User: The target is a zinc-dependent peptidase from Bacteroidota.

Target sequence: MAAEIKSYTDWISAHIPYFNRLSVTEKERFIRRVFYFRQRKQFHFHGLEPRPEIPVLISAAAVQLTFGLRRYQLPYFRHIHILADAYPLQDHQGLFIGHVDRQQICLSWKHFLEGYADATDNVNVAIHEMAHALQFENFIPETGIDWEFRADFERFMQAIGPAFLLAGMGRPGYLRQYAYTNAREFWAVSVEAFFENPAALNTHMPSLYQLLRDVLNQDPLTGQVLLPQETAIRQ

Starting minibinder: MSRSSSDDEEDARILRELEELARLLFRLEIESIRNGMFKVAPPDDPNASEEEREFGRREQAIKDRVQELKARRR

Expert: All structures and binding effects discussed here are predictions rather than measurements.

User: What do the binder changes E19Y and R34K do?

Expert: The modelled interaction stays about the same, so neither is kept. Tyr19 rests against the target's Pro162, which Glu19 only grazes. Lysine at 34 preserves a positive charge beside the target's Arg150, so any repulsion there probably remains.

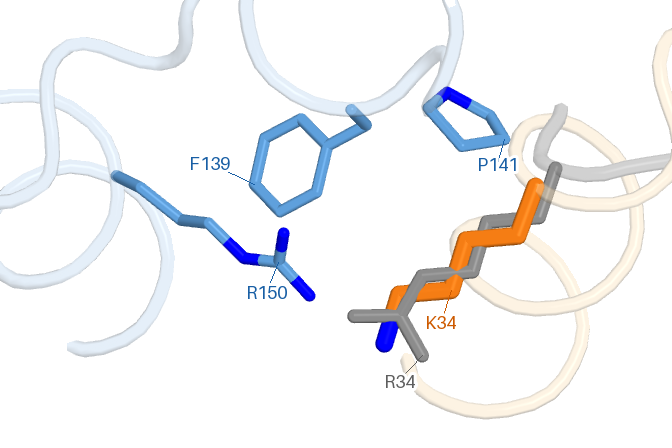
R34K near target Phe139, Pro141 and Arg150, with the old side chain gray, the new one orange and target residues blue. Each close-up shows one of several predicted models, with close polar atoms joined by dashes; the text counts only contacts that most of the models share.

User: What about F26H with V66L?

Expert: This mutant is a predicted loss. In the binder's first helix, Phe26 lies against target Phe153, Glu154 and Met157, and the smaller, more polar histidine loses Phe153. That may outweigh the contact that Leu66, in the second helix, adds with target Met169.

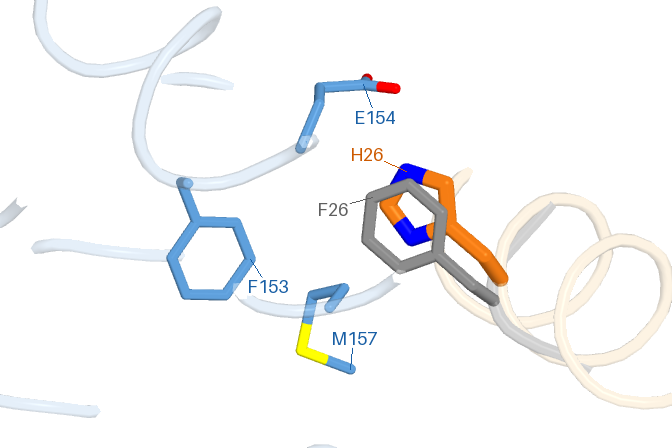
F26H beside target Phe153, Glu154 and Met157.

User: And E19Y with F26G?

Expert: The modelled interaction gets weaker. Tyr19 again meets target Pro162, but Gly26 has no side chain and only brushes target Met157. Since E19Y also appears in a neutral mutant, removing the ring is the likelier cause.

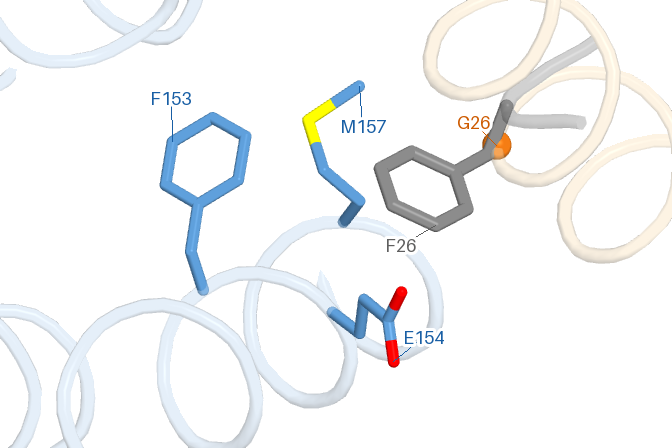
F26G with target Phe153, Glu154 and Met157.

User: How do M37L and F38P fare?

Expert: These loop changes are expected to hurt. Binder Phe38 nestles among target Tyr76, Phe77, Val100, Asp101, Arg102, Phe136 and Ile140. Proline keeps only the backbone hydrogen bond to target Arg184. Position 37 makes little contact either way, so the emptied pocket probably matters more.

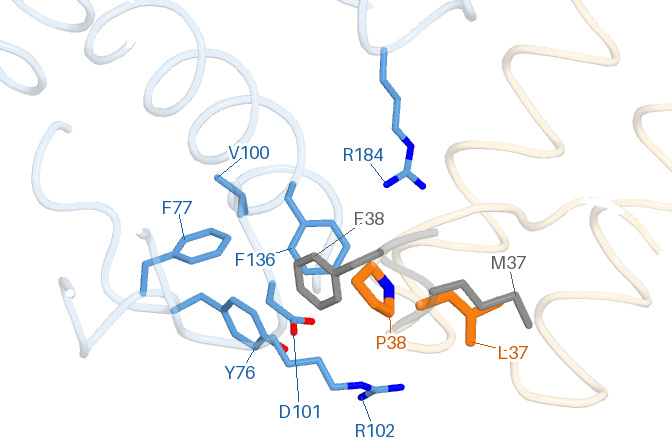
F38P and M37L among target residues including Phe77, Val100, Phe136 and Arg184.

User: What happens with L21N and M37Q?

Expert: Predicted binding is essentially unchanged. Position 21 only skims target Leu165, before and after. Gln37 gains a backbone hydrogen bond to target Arg184, while binder Leu18 loses target Leu166.

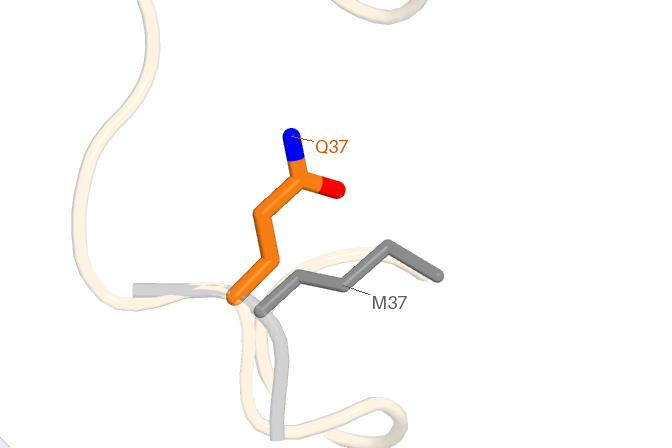
M37Q, with no target residue close enough to draw.

User: What about L18A with E29R?

Expert: That is a large predicted loss, and the mutant cannot be placed reliably on the target. Originally, Leu18 touches target Leu165 and Leu166, and Glu29 forms a salt bridge with target Arg184. Trimming the leucine and reversing the charge could both contribute.

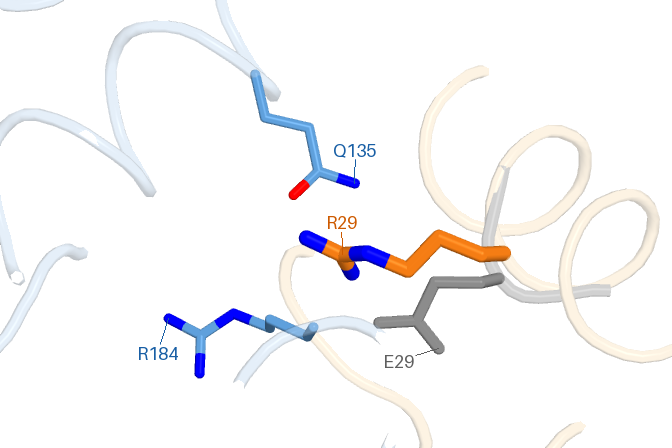
E29R near target Gln135 and Arg184.

User: And R34K with G36S?

Expert: The modelled interaction holds steady. Lys34 adds contact with target Pro141 but stays near the like-charged Arg150. Ser36, in the binder's loop, hydrogen-bonds to target Arg102. The added contacts bring no evident benefit.

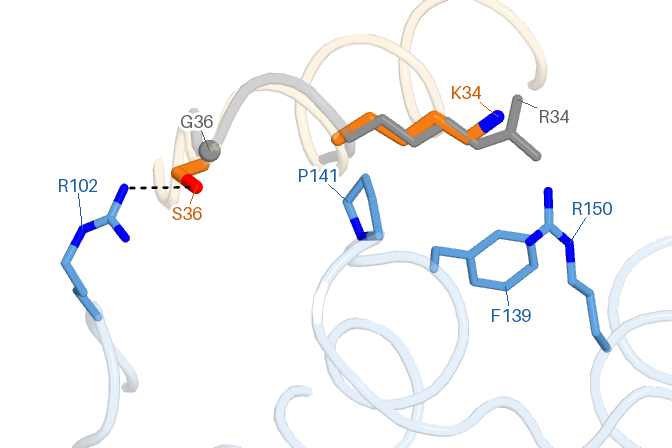
R34K and G36S with target Arg102, Phe139, Pro141 and Arg150.

User: How does F26Y with I30M compare?

Expert: It is predicted to be neutral. Tyr26 keeps target Met157 but loses Phe153 and Glu154. Met30 retains isoleucine's contact with target Phe139 and also reaches Met157, possibly compensating.

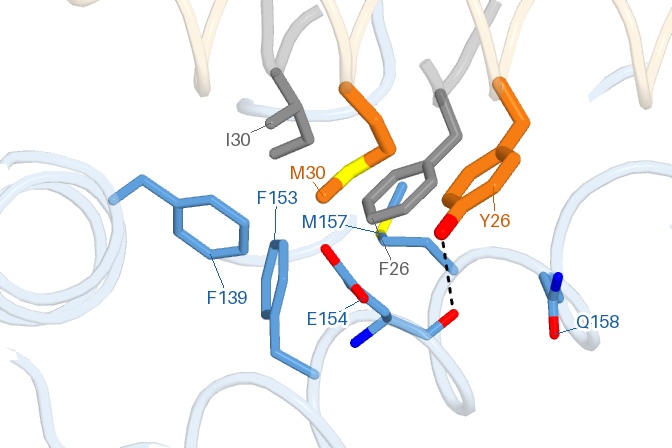
F26Y and I30M near target Phe139, Phe153, Glu154 and Met157.

User: What do R34E and F38M do?

Expert: Predicted binding hardly moves. Glu34 turns the like-charge pairing with target Arg150 into a salt bridge. Met38 touches less of the pocket, keeping target Asp101, Arg102 and Phe136. The effects may cancel, or both may be small.

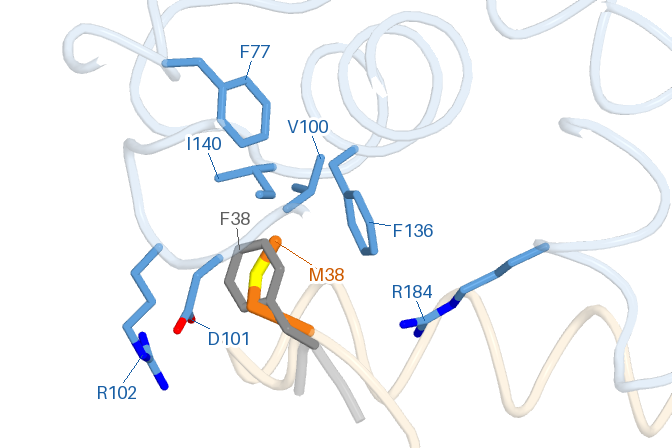
F38M among target residues including Asp101, Arg102, Phe136 and Arg184.

User: And L15I with E29F?

Expert: The pair is expected to hurt, leaving the start as the best design so far. No dependable pose emerges. Binder Leu15 has no consistent target contact, so suspicion falls on Phe29, which cannot replace glutamate's salt bridge with target Arg184.

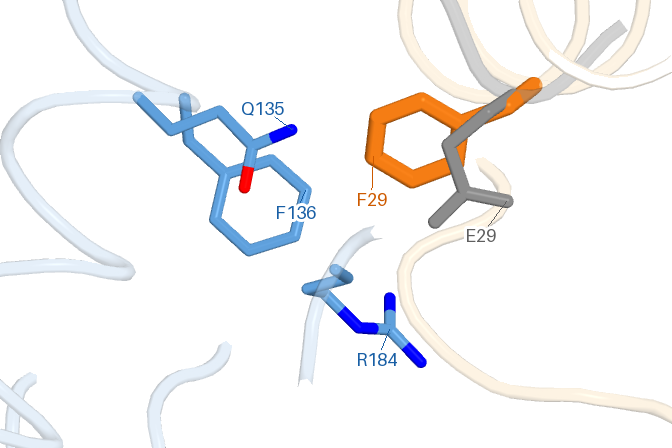
E29F beside target Gln135, Phe136 and Arg184.

User: What about E29D with K39F?

Expert: The modelled interaction gets much stronger, making this the best design so far, and both changes carry forward. The shorter Asp29 gives up the salt bridge with target Arg184, instead touching Asn182 and hydrogen-bonding to the backbone of Ala183. Phe39 loses lysine's contact with target His92 and only grazes Arg184.

The binder also shifts: its Phe26 settles against target Ile160, Gly161 and Phe164, and its Arg23 meets target Leu165. A short carboxylate suits bonding to a backbone amide and may favor this seating, though neither change is tested alone.

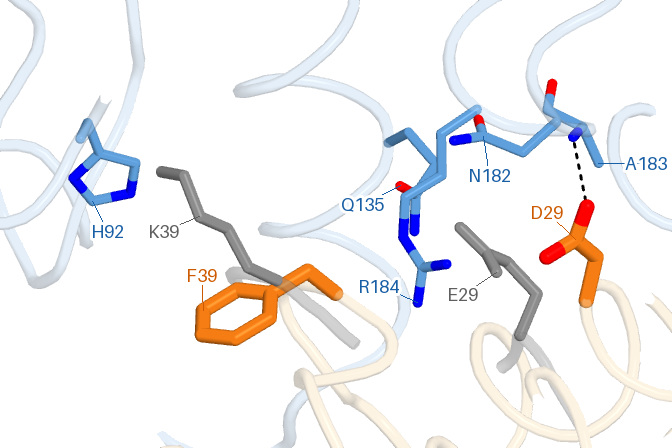
E29D and K39F with target His92, Gln135, Asn182, Ala183 and Arg184.

User: On that design, what do E19Q and F38L do?

Expert: They give a predicted loss. Gln19 reaches target Pro162, while the smaller Leu38 drops target Tyr76 and Val100 and picks up Ile140. The binder moves and its Asp29 loses the bond to target Ala183, so the cost may extend beyond the pocket.

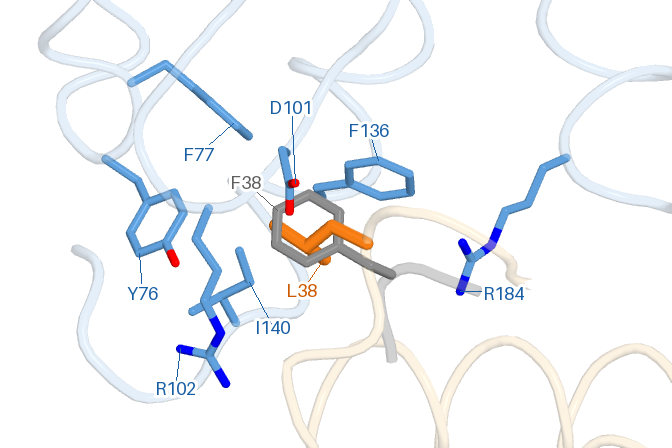
F38L among target residues including Tyr76, Phe77, Phe136 and Ile140.

User: And F26Y with D29F?

Expert: The modelled interaction gets much weaker. Phe29 lies against target Gln135, Phe153 and Arg184, but its ring cannot make aspartate's hydrogen bond. The pose shifts, taking Tyr26 to target Glu154 and Met157. F26Y is tolerated in an earlier mutant, which tentatively points to position 29.

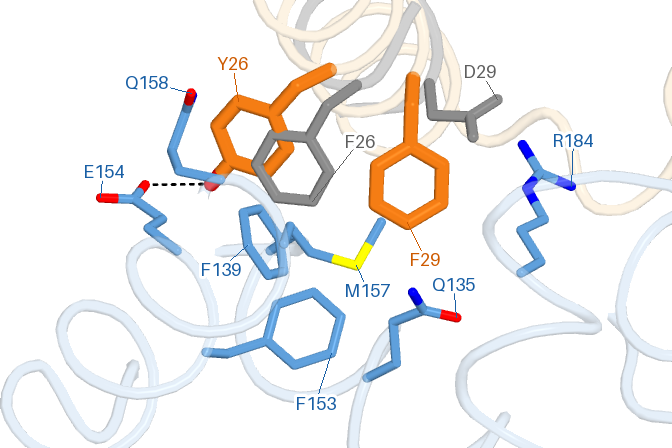
F26Y and D29F near target Gln135, Glu154, Met157 and Arg184, with the old binder laid onto the new pose.

User: How do A22V and I33L fare?

Expert: These first-helix changes are expected to hurt badly. The bulkier Val22 meets target Gly161 and Leu165, and Leu33 trades target Met157 for Gln135 and Phe136. Binder Asp29 loses its hydrogen bond. The helix face may need a precise shape, beyond simply being hydrophobic.

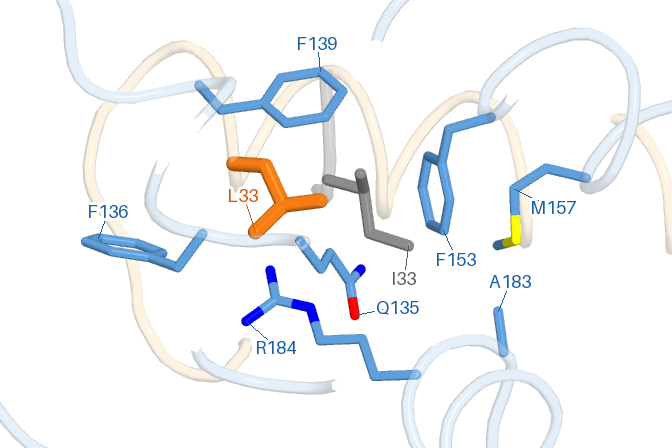
I33L among target residues including Gln135, Phe136, Phe139 and Met157.

User: What about E19L with F26L?

Expert: The predicted loss is large. Leu19 gains target Pro162, but Leu26 touches Met157 instead of the target's Ile160, Gly161 and Phe164. The binder shifts, again losing its Asp29 bond. A flat ring may fit over the target's glycine better than branched leucine does.

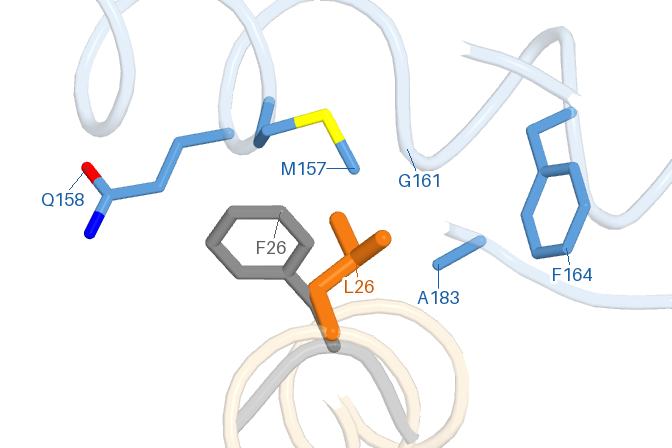
F26L near target Met157, Gly161 and Phe164, with the old binder laid onto the new pose.

User: And G36I with F39W?

Expert: The modelled interaction weakens sharply. Both old residues make little contact, whereas Ile36 meets target Arg102 and Trp39 reaches target Leu89, His92, Phe96 and His99. However, the binder moves, its Asp29 bond breaks and its Ile30 leaves target Met157. Extra loop bulk may unseat the helix.

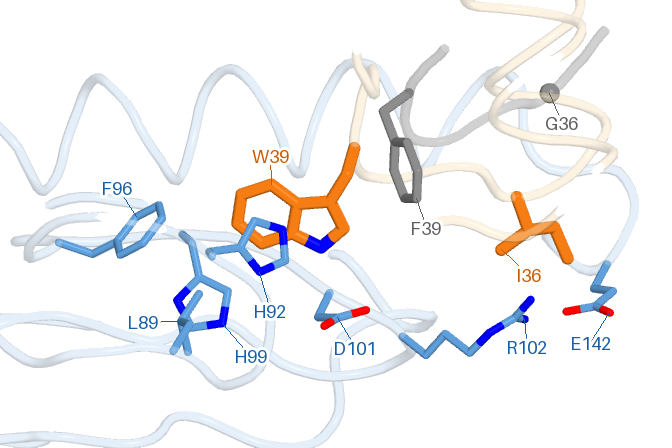
F39W and G36I near target Leu89, His92, Phe96, His99 and Arg102.

User: What do G36E and M37A do?

Expert: They are expected to hurt. Glu36 gains a salt bridge with target Arg102 and a hydrogen bond to Tyr76, while binder Ala37 keeps the backbone bond to target Arg184. Yet the pose shifts, and binder Arg23, Asp29 and Ile30 lose contacts, which plausibly outweighs the additions.

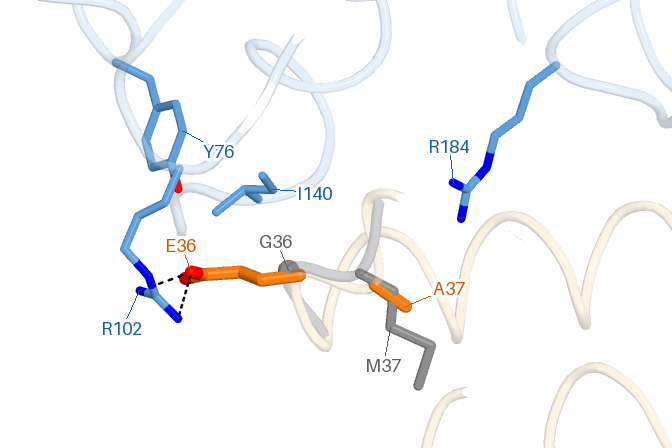
G36E and M37A with target Tyr76, Arg102, Ile140 and Arg184, the old binder laid onto the new pose.

User: What about F38M with F39M?

Expert: This is a predicted gain, and both changes are kept. Met38 loses target Tyr76 and Arg102 but retains Phe77, Val100, Asp101, Phe136 and the backbone bond to Arg184. Met39, like phenylalanine, only brushes target Arg184. The contacts do not explain the gain or show which change supplies it.

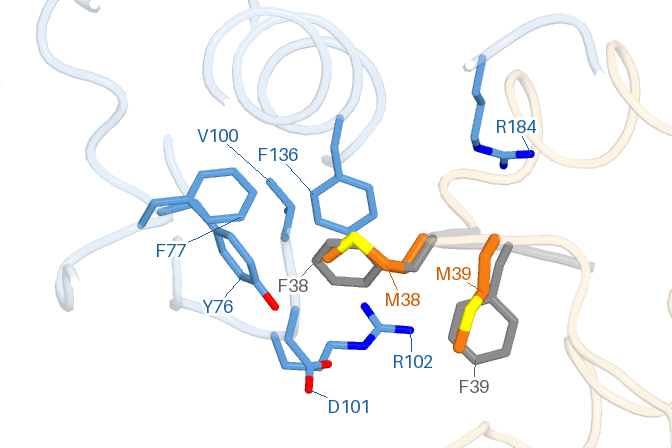
F38M and F39M near target Phe77, Val100, Asp101, Phe136 and Arg184.

User: Which design is best overall?

Expert: That mutant, carrying E29D, F38M and K39M relative to the start, has a much stronger modelled interaction than the original and a confidently predicted interface.

Final sequence: MSRSSSDDEEDARILRELEELARLLFRLDIESIRNGMMMVAPPDDPNASEEEREFGRREQAIKDRVQELKARRR

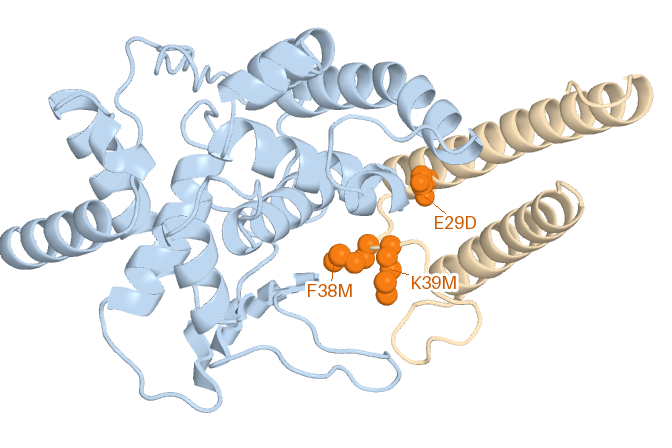
The final complex, with the target pale blue, the binder pale orange and side chains differing from the start as orange spheres.

User: What does this target want from a binder?

Expert: The predictions favor a closely fitted hydrophobic helix face: binder Phe26 on target Ile160, Gly161 and Phe164, binder Ile30 on target Met157, and binder Ile33 on target Phe139, Met157 and Arg184. Alongside it, they favor the binder's short Asp29 bonding to the target's Ala183 backbone. In the best design, binder Ser32 also hydrogen-bonds to target Arg184, and binder Arg34 and Glu52 form salt bridges with target Glu154 and Arg102, respectively.

In the binder's loop, they favor a small residue at 36, backbone bonds from 37 and 38 to target Arg184, and methionine or phenylalanine at 38 against target Phe77 and Phe136. Methionine at both 38 and 39 fares best.

Although the changes come in pairs, the predictions argue against glycine, histidine or leucine at 26, arginine or phenylalanine at 29, proline or leucine at 38, and A22V with I33L. New contacts are not expected to help when they cost the helix its seating.